Molecular recognition of a Flavobacteriales signal transducing protein by a nanobody

The site posed a problem of mixed chemistry. Hydrophobic side chains on the target's strands and helices lay among charged arginine, lysine and glutamate residues, so a binder had to cover nonpolar surface without burying charges unpaired. The target was a signal transducing protein from Flavobacteriales, possibly a single domain of it, and the binder was a nanobody of 120 residues.

Target sequence: MGLIKIFSGKESIAKNLQTVIEKGNVTVIQRENKQNSGSAAIIELFIEEDDFMKVRDAIEDFKMNM

Starting nanobody: QVQLVESGGGLVQAGGSLRLSCAASGSSFSEYTMGWYRQAPGKQREVVATSLSEDFPLYADSVKGRFTISRDNDKNTVDLQMNNLKPEDTADYYCRAIRVSGSLDRYSYWGQGTQVTVSS

The predicted pose of the binder on its target:
Amino acid sequence: MGLIKIFSGKESIAKNLQTVIEKGNVTVIQRENKQNSGSAAIIELFIEEDDFMKVRDAIEDFKMNM
Amino acid sequence: QVQLVESGGGLVQAGGSLRLSCAASGSSFSEYTMGWYRQAPGKQREVVATSLSEDFPLYADSVKGRFTISRDNDKNTVDLQMNNLKPEDTADYYCRAIRVSGSLDRYSYWGQGTQVTVSS
């Protein structure tokens, strides 16, 4: 239950990254963060910290190809 | 760096209540996953409750319905309200802050702990 946030940003990017991570059989928790009613929605992605080392390379590769 | 200081521990009879508080120093508190963990003598440290954000709590099954985590990003605090306490809740309780940076480095910080003793 030690969850860590591995992404915060636009929904389109979050959906693509979540797909990449889930192909590695890692559960992703998604949350929309609206701090102001006038602000664009920001999507946050969380995973179990024990899963981080399994997916770190995939996340890094995703960020390098953005 | 983040420094965390817990308070609110003590001795309470079974069925009673306690409220733990964790004060954080440092910047970017809202970026951290905050959590309460506990460790009873001779046992491994276990997660009790996690606050992913002000409105996103998660709980261990053993405390659901009895404990409530809340955080205040303006005050840099995370609290644990513990109700209907049982002797098996006796432990040292620790506050934790964890995040991952943009460069994918993990940062994890622990408080020094506060002791909770629940007498039967």

All structures and binding outcomes described here were computed predictions, and none came from an assay. Residues were numbered sequentially along each chain, without an antibody numbering scheme. Each candidate was made by mutating the current lead, the best nanobody so far, and was then compared with it.

Candidate 1. Mutating serine 53 to asparagine and leucine 104 to isoleucine was predicted to weaken binding. In CDR2, Ser53 had hydrogen-bonded to the target's Arg31. In CDR3, Leu104 had rested against the target's Arg56, Ile59 and Glu60, its backbone hydrogen-bonded to that arginine. The candidate could not be placed confidently on the target, so neither mutation could be singled out. The starting design remained the current lead.

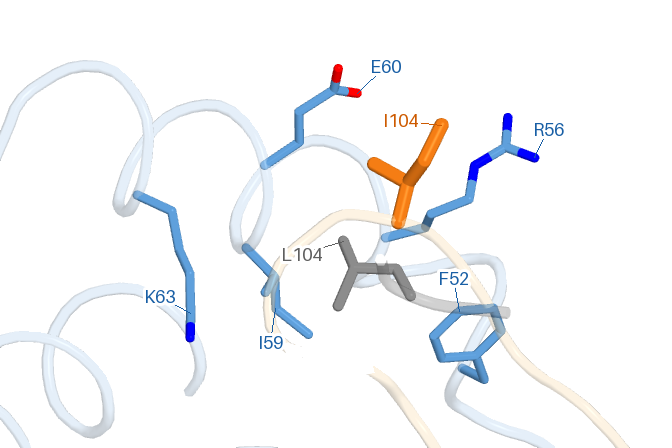
Leucine 104 to isoleucine near the target's Arg56, Ile59 and Glu60, with the old side chain in gray, the new one in orange and target residues in blue. The close-ups each come from a single predicted structure, whose polar contacts are dashed; the discussion ignores those that don't recur across predictions.

Candidate 2. With threonine 33 mutated to proline, the nanobody was predicted to bind worse. Thr33, in CDR1, had packed against the target's Leu3 and hydrogen-bonded to its backbone. Proline has neither a hydroxyl nor a backbone NH, and it restricts the chain, any of which might explain why no reliable complex emerged. Threonine was kept.

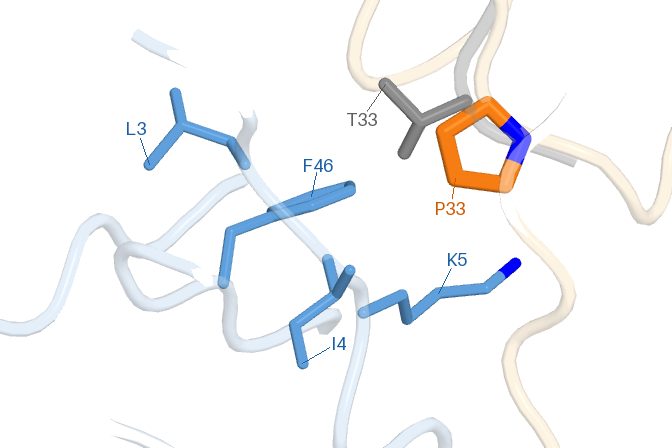
Threonine 33 to proline, laid onto the earlier design's pose near the target's Leu3 and Lys5.

Candidate 3. Serine 53 to aspartate, made alone, decreased predicted affinity. A carboxylate could in principle have turned the serine's hydrogen bond with the target's Arg31 into a salt bridge, but the model found no convincing binding mode. Since the asparagine candidate had also lost ground, the position may have suited a small side chain. Serine stayed.

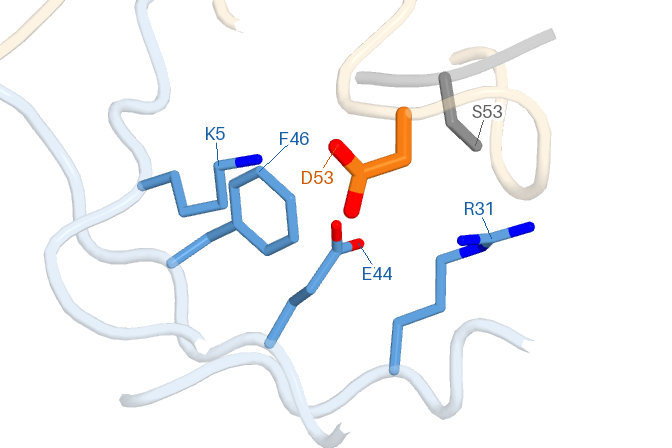
Serine 53 to aspartate, laid onto the earlier design's pose near the target's Arg31 and Glu44.

Candidate 4. The combination of glutamate 31 to tyrosine and isoleucine 98 to phenylalanine was inferior by the score. Glu31, in CDR1, had formed a salt bridge with the target's Lys5, while Ile98, in CDR3, had lain against the target's Ile4 and Glu49. The placement became uncertain. Either the lost charge or the added bulk could have been responsible, and both mutations were dropped.

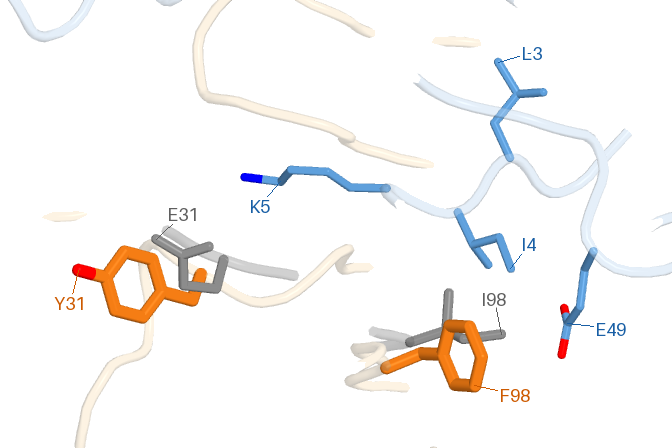
Isoleucine 98 to phenylalanine and glutamate 31 to tyrosine, with the target's Ile4, Lys5 and Glu49.

Candidate 5. Predicted affinity fell when tyrosine 59 was mutated to valine and valine 100 to glutamine. Tyr59, in CDR2, had only grazed the target's Met1, but Val100, in CDR3, had sat against the target's Ile4 and Phe52. A polar amide would be a poor partner for those nonpolar groups, although without a dependable pose or a single mutant this remained conjecture. The current lead was unchanged.

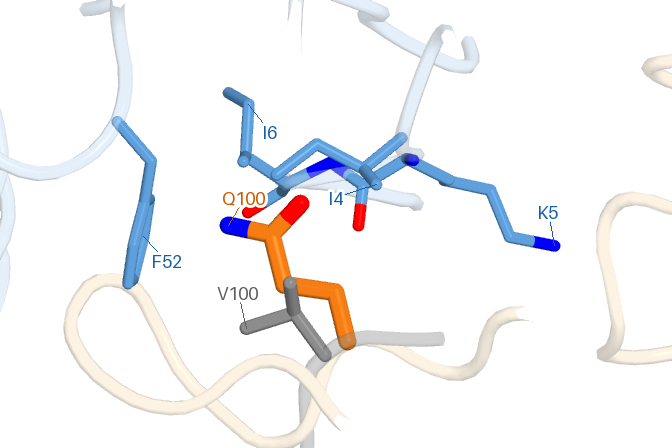
Valine 100 to glutamine, laid onto the earlier design's pose near the target's Ile4, Ile6 and Phe52.

Candidate 6. Phenylalanine 56 to tyrosine together with proline 57 to threonine was predicted to strengthen binding greatly. In CDR2, Phe56 had packed against the target's Ile29 and Arg31, whereas Tyr56 met the target's Arg31 and Phe46. Residue 57 made no lasting contact in either form. Tyrosine may have fitted well between a guanidinium group and an aromatic ring, or removing proline may have let the loop settle, and the two effects could not be separated. This candidate became the current lead.

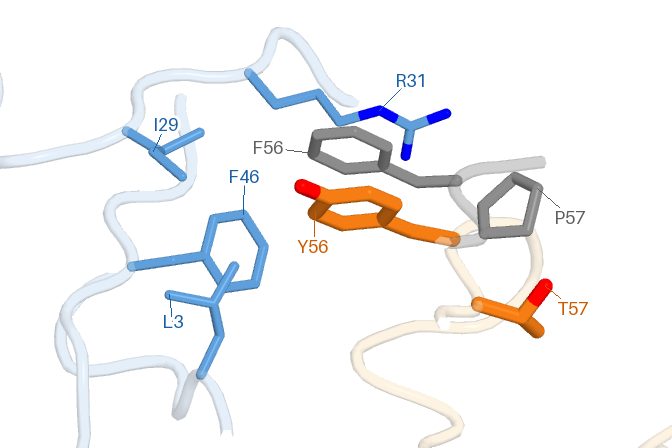
Phenylalanine 56 to tyrosine and proline 57 to threonine, with the target's Ile29, Arg31 and Phe46.

Candidate 7. A nanobody carrying isoleucine 98 to threonine and valine 100 to isoleucine was predicted to bind worse. Ile98 had packed against the target's Ile4, which Thr98 merely brushed. Residue 100 kept the target's Phe52 but exchanged the target's Ile6 for Ile4. Further along CDR3, the backbones of Gly102 and Ser103 gained hydrogen bonds to the target's Lys63 and Arg56, while Arg106 left the target's Phe52. The new polar contacts apparently did not repay the disturbed packing, and the pair was discarded.

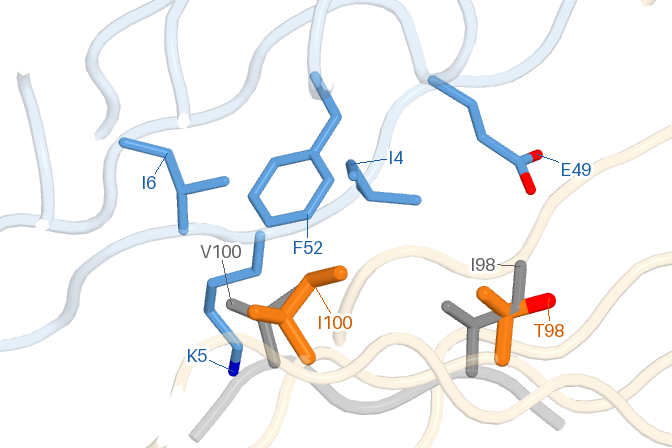
Valine 100 to isoleucine and isoleucine 98 to threonine, with the target's Ile4, Ile6 and Phe52.

Candidate 8. Serine 30 to glycine was inferior by the score. This CDR1 residue lost only a marginal contact with the target's Lys5, and the nanobody's Ile98 gained one with the target's Glu49. The contacts did not explain the result, though glycine may have made the loop more flexible. Serine was retained.

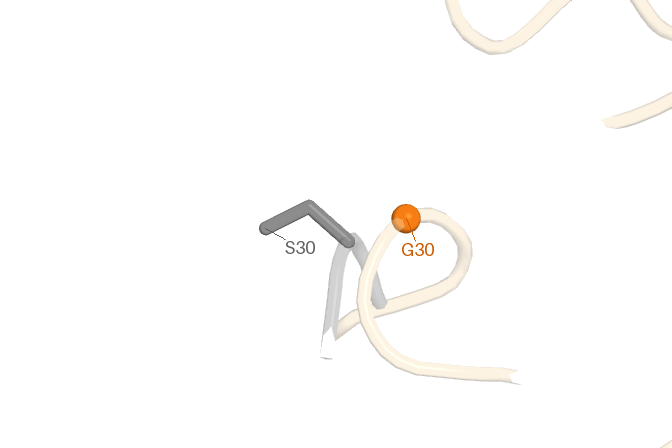
Serine 30 to glycine, with no target residue close enough to be drawn.

Candidate 9. On mutation of arginine 106 to leucine, predicted affinity increased. Arg106, in CDR3, had made a salt bridge with the target's Glu49 and packed against the target's Phe52. Leucine kept only the packing. A compact hydrocarbon probably suited the aromatic ring better than a long charged chain, and the bridge may have been dispensable because the nanobody's Arg96 also paired with that glutamate. The candidate became the current lead.

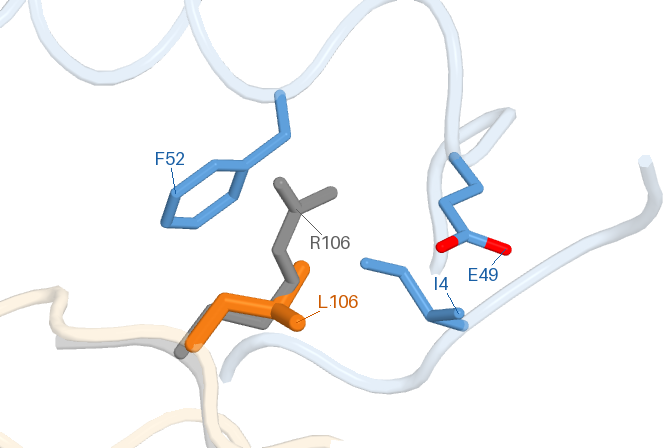
Arginine 106 to leucine, with the target's Ile4, Glu49 and Phe52.

Candidate 10. Leucine 58 to threonine, paired with arginine 96 to phenylalanine, was predicted to weaken binding severely. Leu58, in CDR2, had covered the target's Leu3, and Arg96, in CDR3, had supplied the remaining salt bridge to the target's Glu49. The pair thus shortened a hydrophobic side chain and removed a complementary charge at once. No trustworthy complex was obtained, and neither mutation was kept.

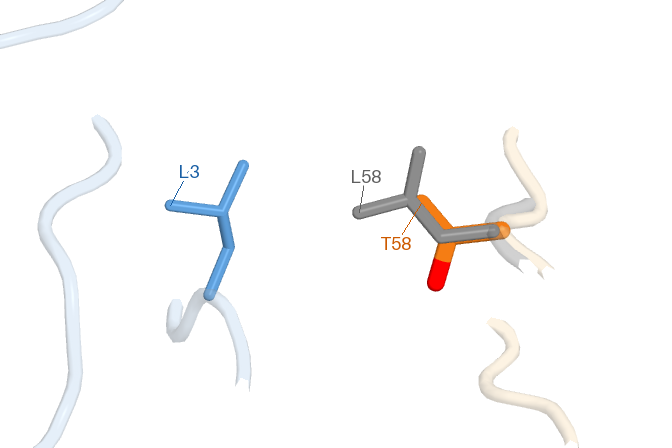
Leucine 58 to threonine, laid onto the earlier design's pose beside the target's Leu3.

Candidate 11. With threonine 33 and arginine 96 both mutated to tyrosine, the nanobody was predicted to bind far worse. By this stage Thr33 touched the target's Leu3 and Lys5 only lightly, but a large ring might still have crowded that strand. Tyrosine at 96 could not replace the positive charge facing the target's Glu49. The pose was again unresolved, and the current lead stood.

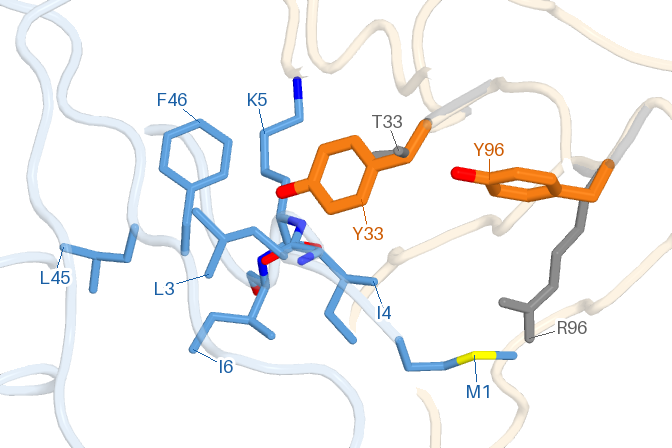
Threonine 33 to tyrosine and arginine 96 to tyrosine, laid onto the earlier design's pose near the target's Leu3, Ile4 and Lys5.

Candidate 12. Predicted affinity dropped sharply with leucine 52 to threonine and aspartate 55 to threonine, both in CDR2. Leu52 had packed against the target's Leu3, Ile4 and Phe46, of which Thr52 reached only Phe46. Asp55 had skimmed the target's Arg31 and Gln35, and Thr55 skimmed just the arginine. The pose also shifted. Poorer coverage of the hydrophobic strand surface was a plausible cause, though the lost charge may have contributed. Both mutations were rejected.

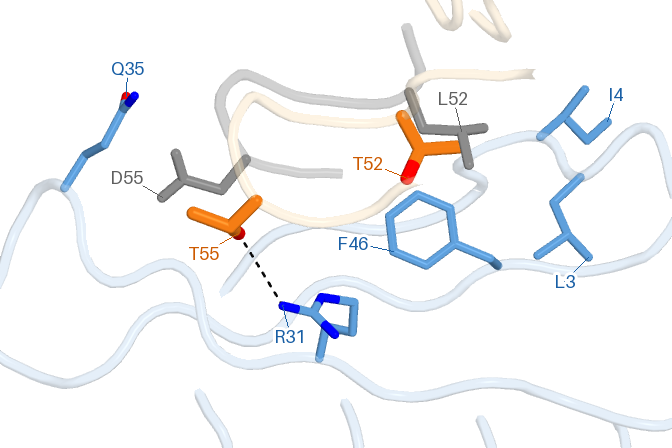
Leucine 52 to threonine and aspartate 55 to threonine, with the target's Leu3, Ile4, Arg31 and Phe46.

Candidate 13. Leucine 52 to tryptophan with isoleucine 98 to phenylalanine was greatly inferior by the score. Both original side chains had rested on the target's Ile4, with Leu52 also reaching the target's Leu3 and Phe46. The candidate had no well-defined placement. One or both rings may have been too large for the space available, and the pair was set aside.

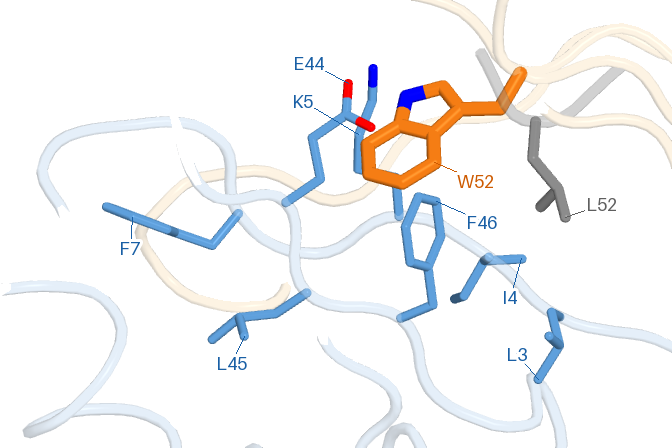
Leucine 52 to tryptophan, laid onto the earlier design's pose near the target's Leu3, Ile4 and Phe46.

Candidate 14. Mutating leucine 52 to arginine and leucine 104 to isoleucine was predicted to weaken binding greatly. The first mutation put a charge where leucine had met three nonpolar target residues. The second moved a branch point toward the backbone where Leu104 had lain on the target's Arg56 and Ile59. Either might account for the lack of a credible pose, and both leucines were kept.

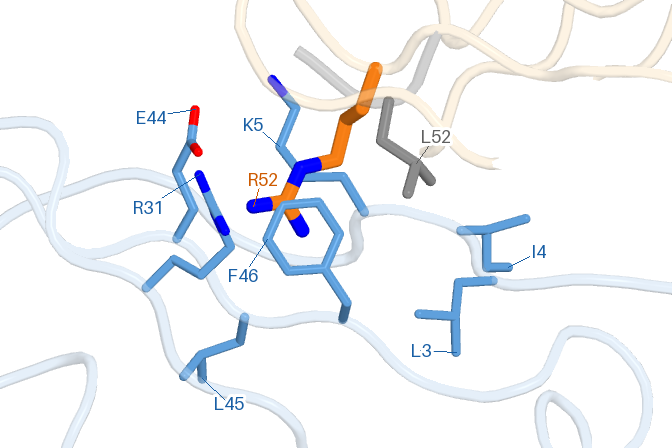
Leucine 52 to arginine, laid onto the earlier design's pose near the target's Leu3, Ile4 and Phe46.

Candidate 15. The nanobody with aspartate 55 to glutamine and arginine 96 to tryptophan was predicted to bind much worse, and was not pursued. Asp55 had made only slight contacts, whereas Arg96 had paired with the target's Glu49. Every aromatic replacement of Arg96 had now left the complex undetermined. This suggested that the salt bridge mattered, although each had come with a second mutation.

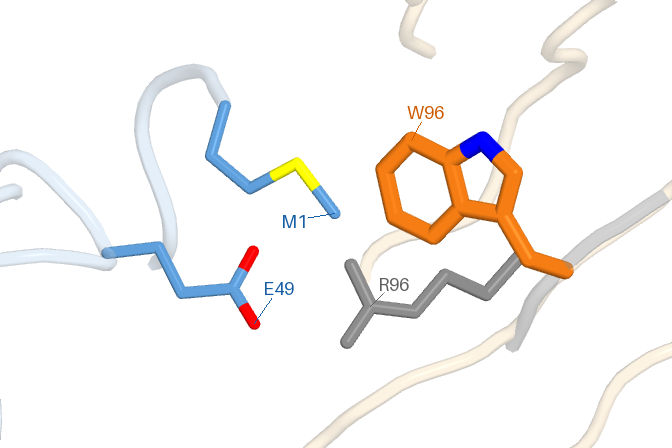
Arginine 96 to tryptophan, laid onto the earlier design's pose near the target's Met1 and Glu49.

Candidate 16. Leucine 52 to isoleucine, on its own, caused a large decrease in predicted affinity. Ile52 retained the target's Leu3 and Phe46 but lost the target's Ile4, while the nanobody's Ile98 and Val100 picked up the target's Glu49 and Ile4, respectively. So modest a redistribution hardly explained the loss. Because the two residues are isomers, shape was the likely issue, with branching next to the backbone, as in threonine, perhaps fitting poorly. Leucine stayed.

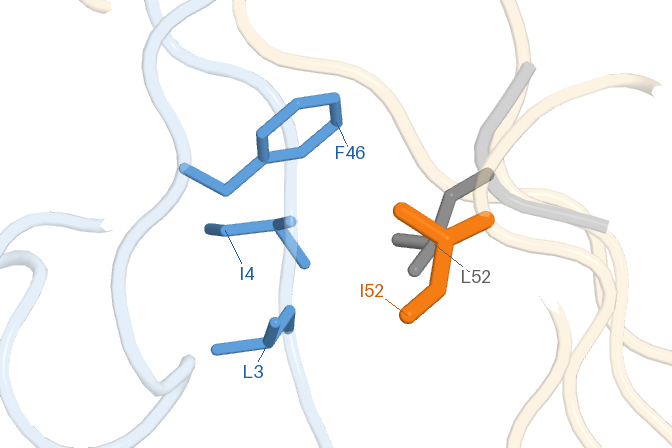
Leucine 52 to isoleucine, with the target's Leu3, Ile4 and Phe46.

Candidate 17. Tyrosine 56 to methionine combined with leucine 106 to methionine was inferior by the score. Residue 56 still met the target's Arg31 and Phe46, and residue 106 still met the target's Phe52, so the contacts offered no explanation. Flexible methionine may cost more to immobilize than a ring or a branched chain. The current lead was retained.

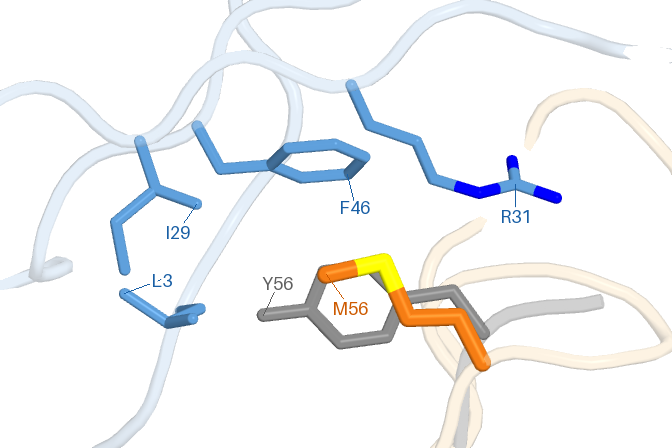
Tyrosine 56 to methionine, with the target's Arg31 and Phe46.

Candidate 18. After tyrosine 56 was mutated to tryptophan, the nanobody was predicted to bind far worse. The indole kept the target's Arg31 and Phe46 and also reached the target's Leu3 and Ile29. Wider contact therefore did not mean a better fit. The larger ring may have strained the packing, or the tyrosine hydroxyl may have been useful. Tyrosine was kept.

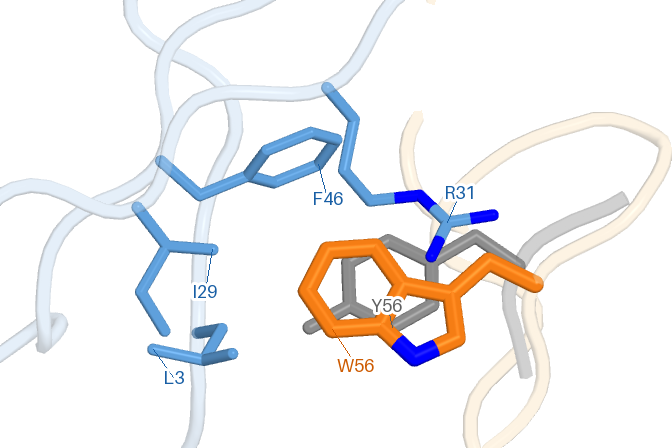
Tyrosine 56 to tryptophan, with the target's Leu3, Ile29, Arg31 and Phe46.

Candidate 19. Leucine 52 to phenylalanine together with leucine 104 to phenylalanine was predicted to strengthen binding. The nanobody's Phe52 packed against the target's Leu3 and Phe46 and gave up the target's Ile4, as isoleucine had, so that contact was evidently not essential. Phe104 kept the target's Ile59, reached the target's Leu17, and traded packing on the target's Arg56 for a backbone hydrogen bond to it. Flat rings unbranched at the beta carbon may have suited both nonpolar patches, but neither mutation was tested alone. The candidate became the current lead.

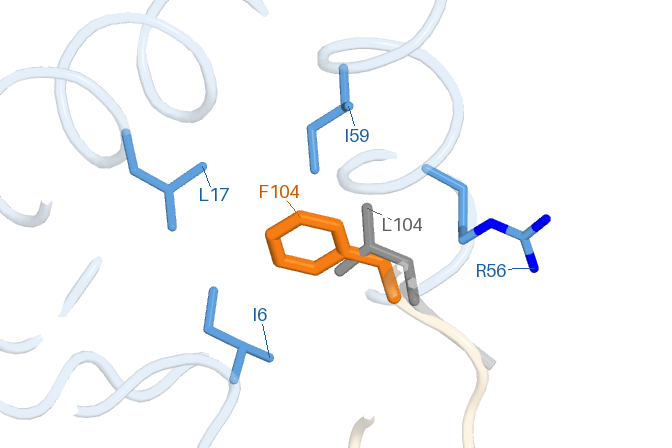
Leucine 104 to phenylalanine, with the target's Leu17, Arg56 and Ile59.

Candidate 19 was the best design overall, carrying Phe52, Tyr56, Thr57, Phe104 and Leu106 as its changes from the start. It was predicted to bind far better than the starting nanobody, although its modelled interface was only moderately confident.

Final nanobody: QVQLVESGGGLVQAGGSLRLSCAASGSSFSEYTMGWYRQAPGKQREVVATSFSEDYTLYADSVKGRFTISRDNDKNTVDLQMNNLKPEDTADYYCRAIRVSGSFDLYSYWGQGTQVTVSS

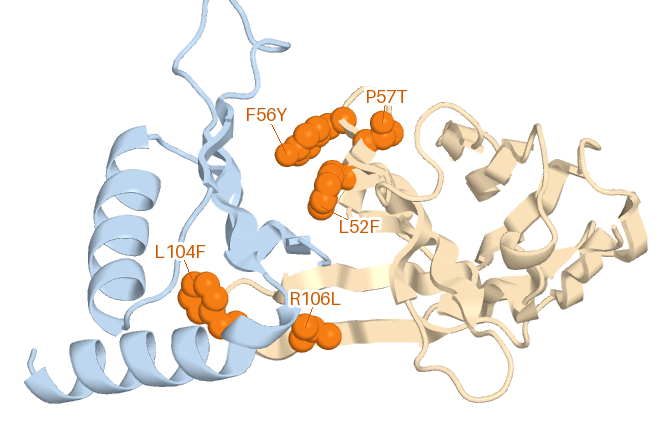
The final complex, with the target in pale blue, the nanobody in pale orange and the side chains that differ from the start as orange spheres.

The predictions favored a binder that covered two hydrophobic areas with closely fitted side chains. On the target's strands, Leu3 and Phe46 were met by the nanobody's Phe52, Tyr56 and Leu58, with framework Val47 against the target's Met1 nearby. Across the second area, CDR3 placed Ile98 on the target's Ile4, Val100 on the target's Ile6 and Phe52, Leu106 on that same ring, and Phe104 on the target's Leu17 and Ile59. Three salt bridges completed the interface, joining the nanobody's Asp55, Arg96 and Asp105 to the target's Arg31, Glu49 and Arg56, respectively.

In the nanobody, the predictions favored phenylalanine or leucine at 52 and 104, tyrosine at 56 alongside threonine at 57, compact aliphatic residues at 58, 98, 100 and 106, and a positive charge at 96. Single mutations argued against glycine at 30, proline at 33, aspartate at 53, isoleucine at 52 and tryptophan at 56. Paired mutations argued less directly against polar or charged residues at the hydrophobic positions, isoleucine at 104, and aromatic rings at 96 or 98. At this site, the shape of a side chain appeared to matter more than how many neighbors it touched.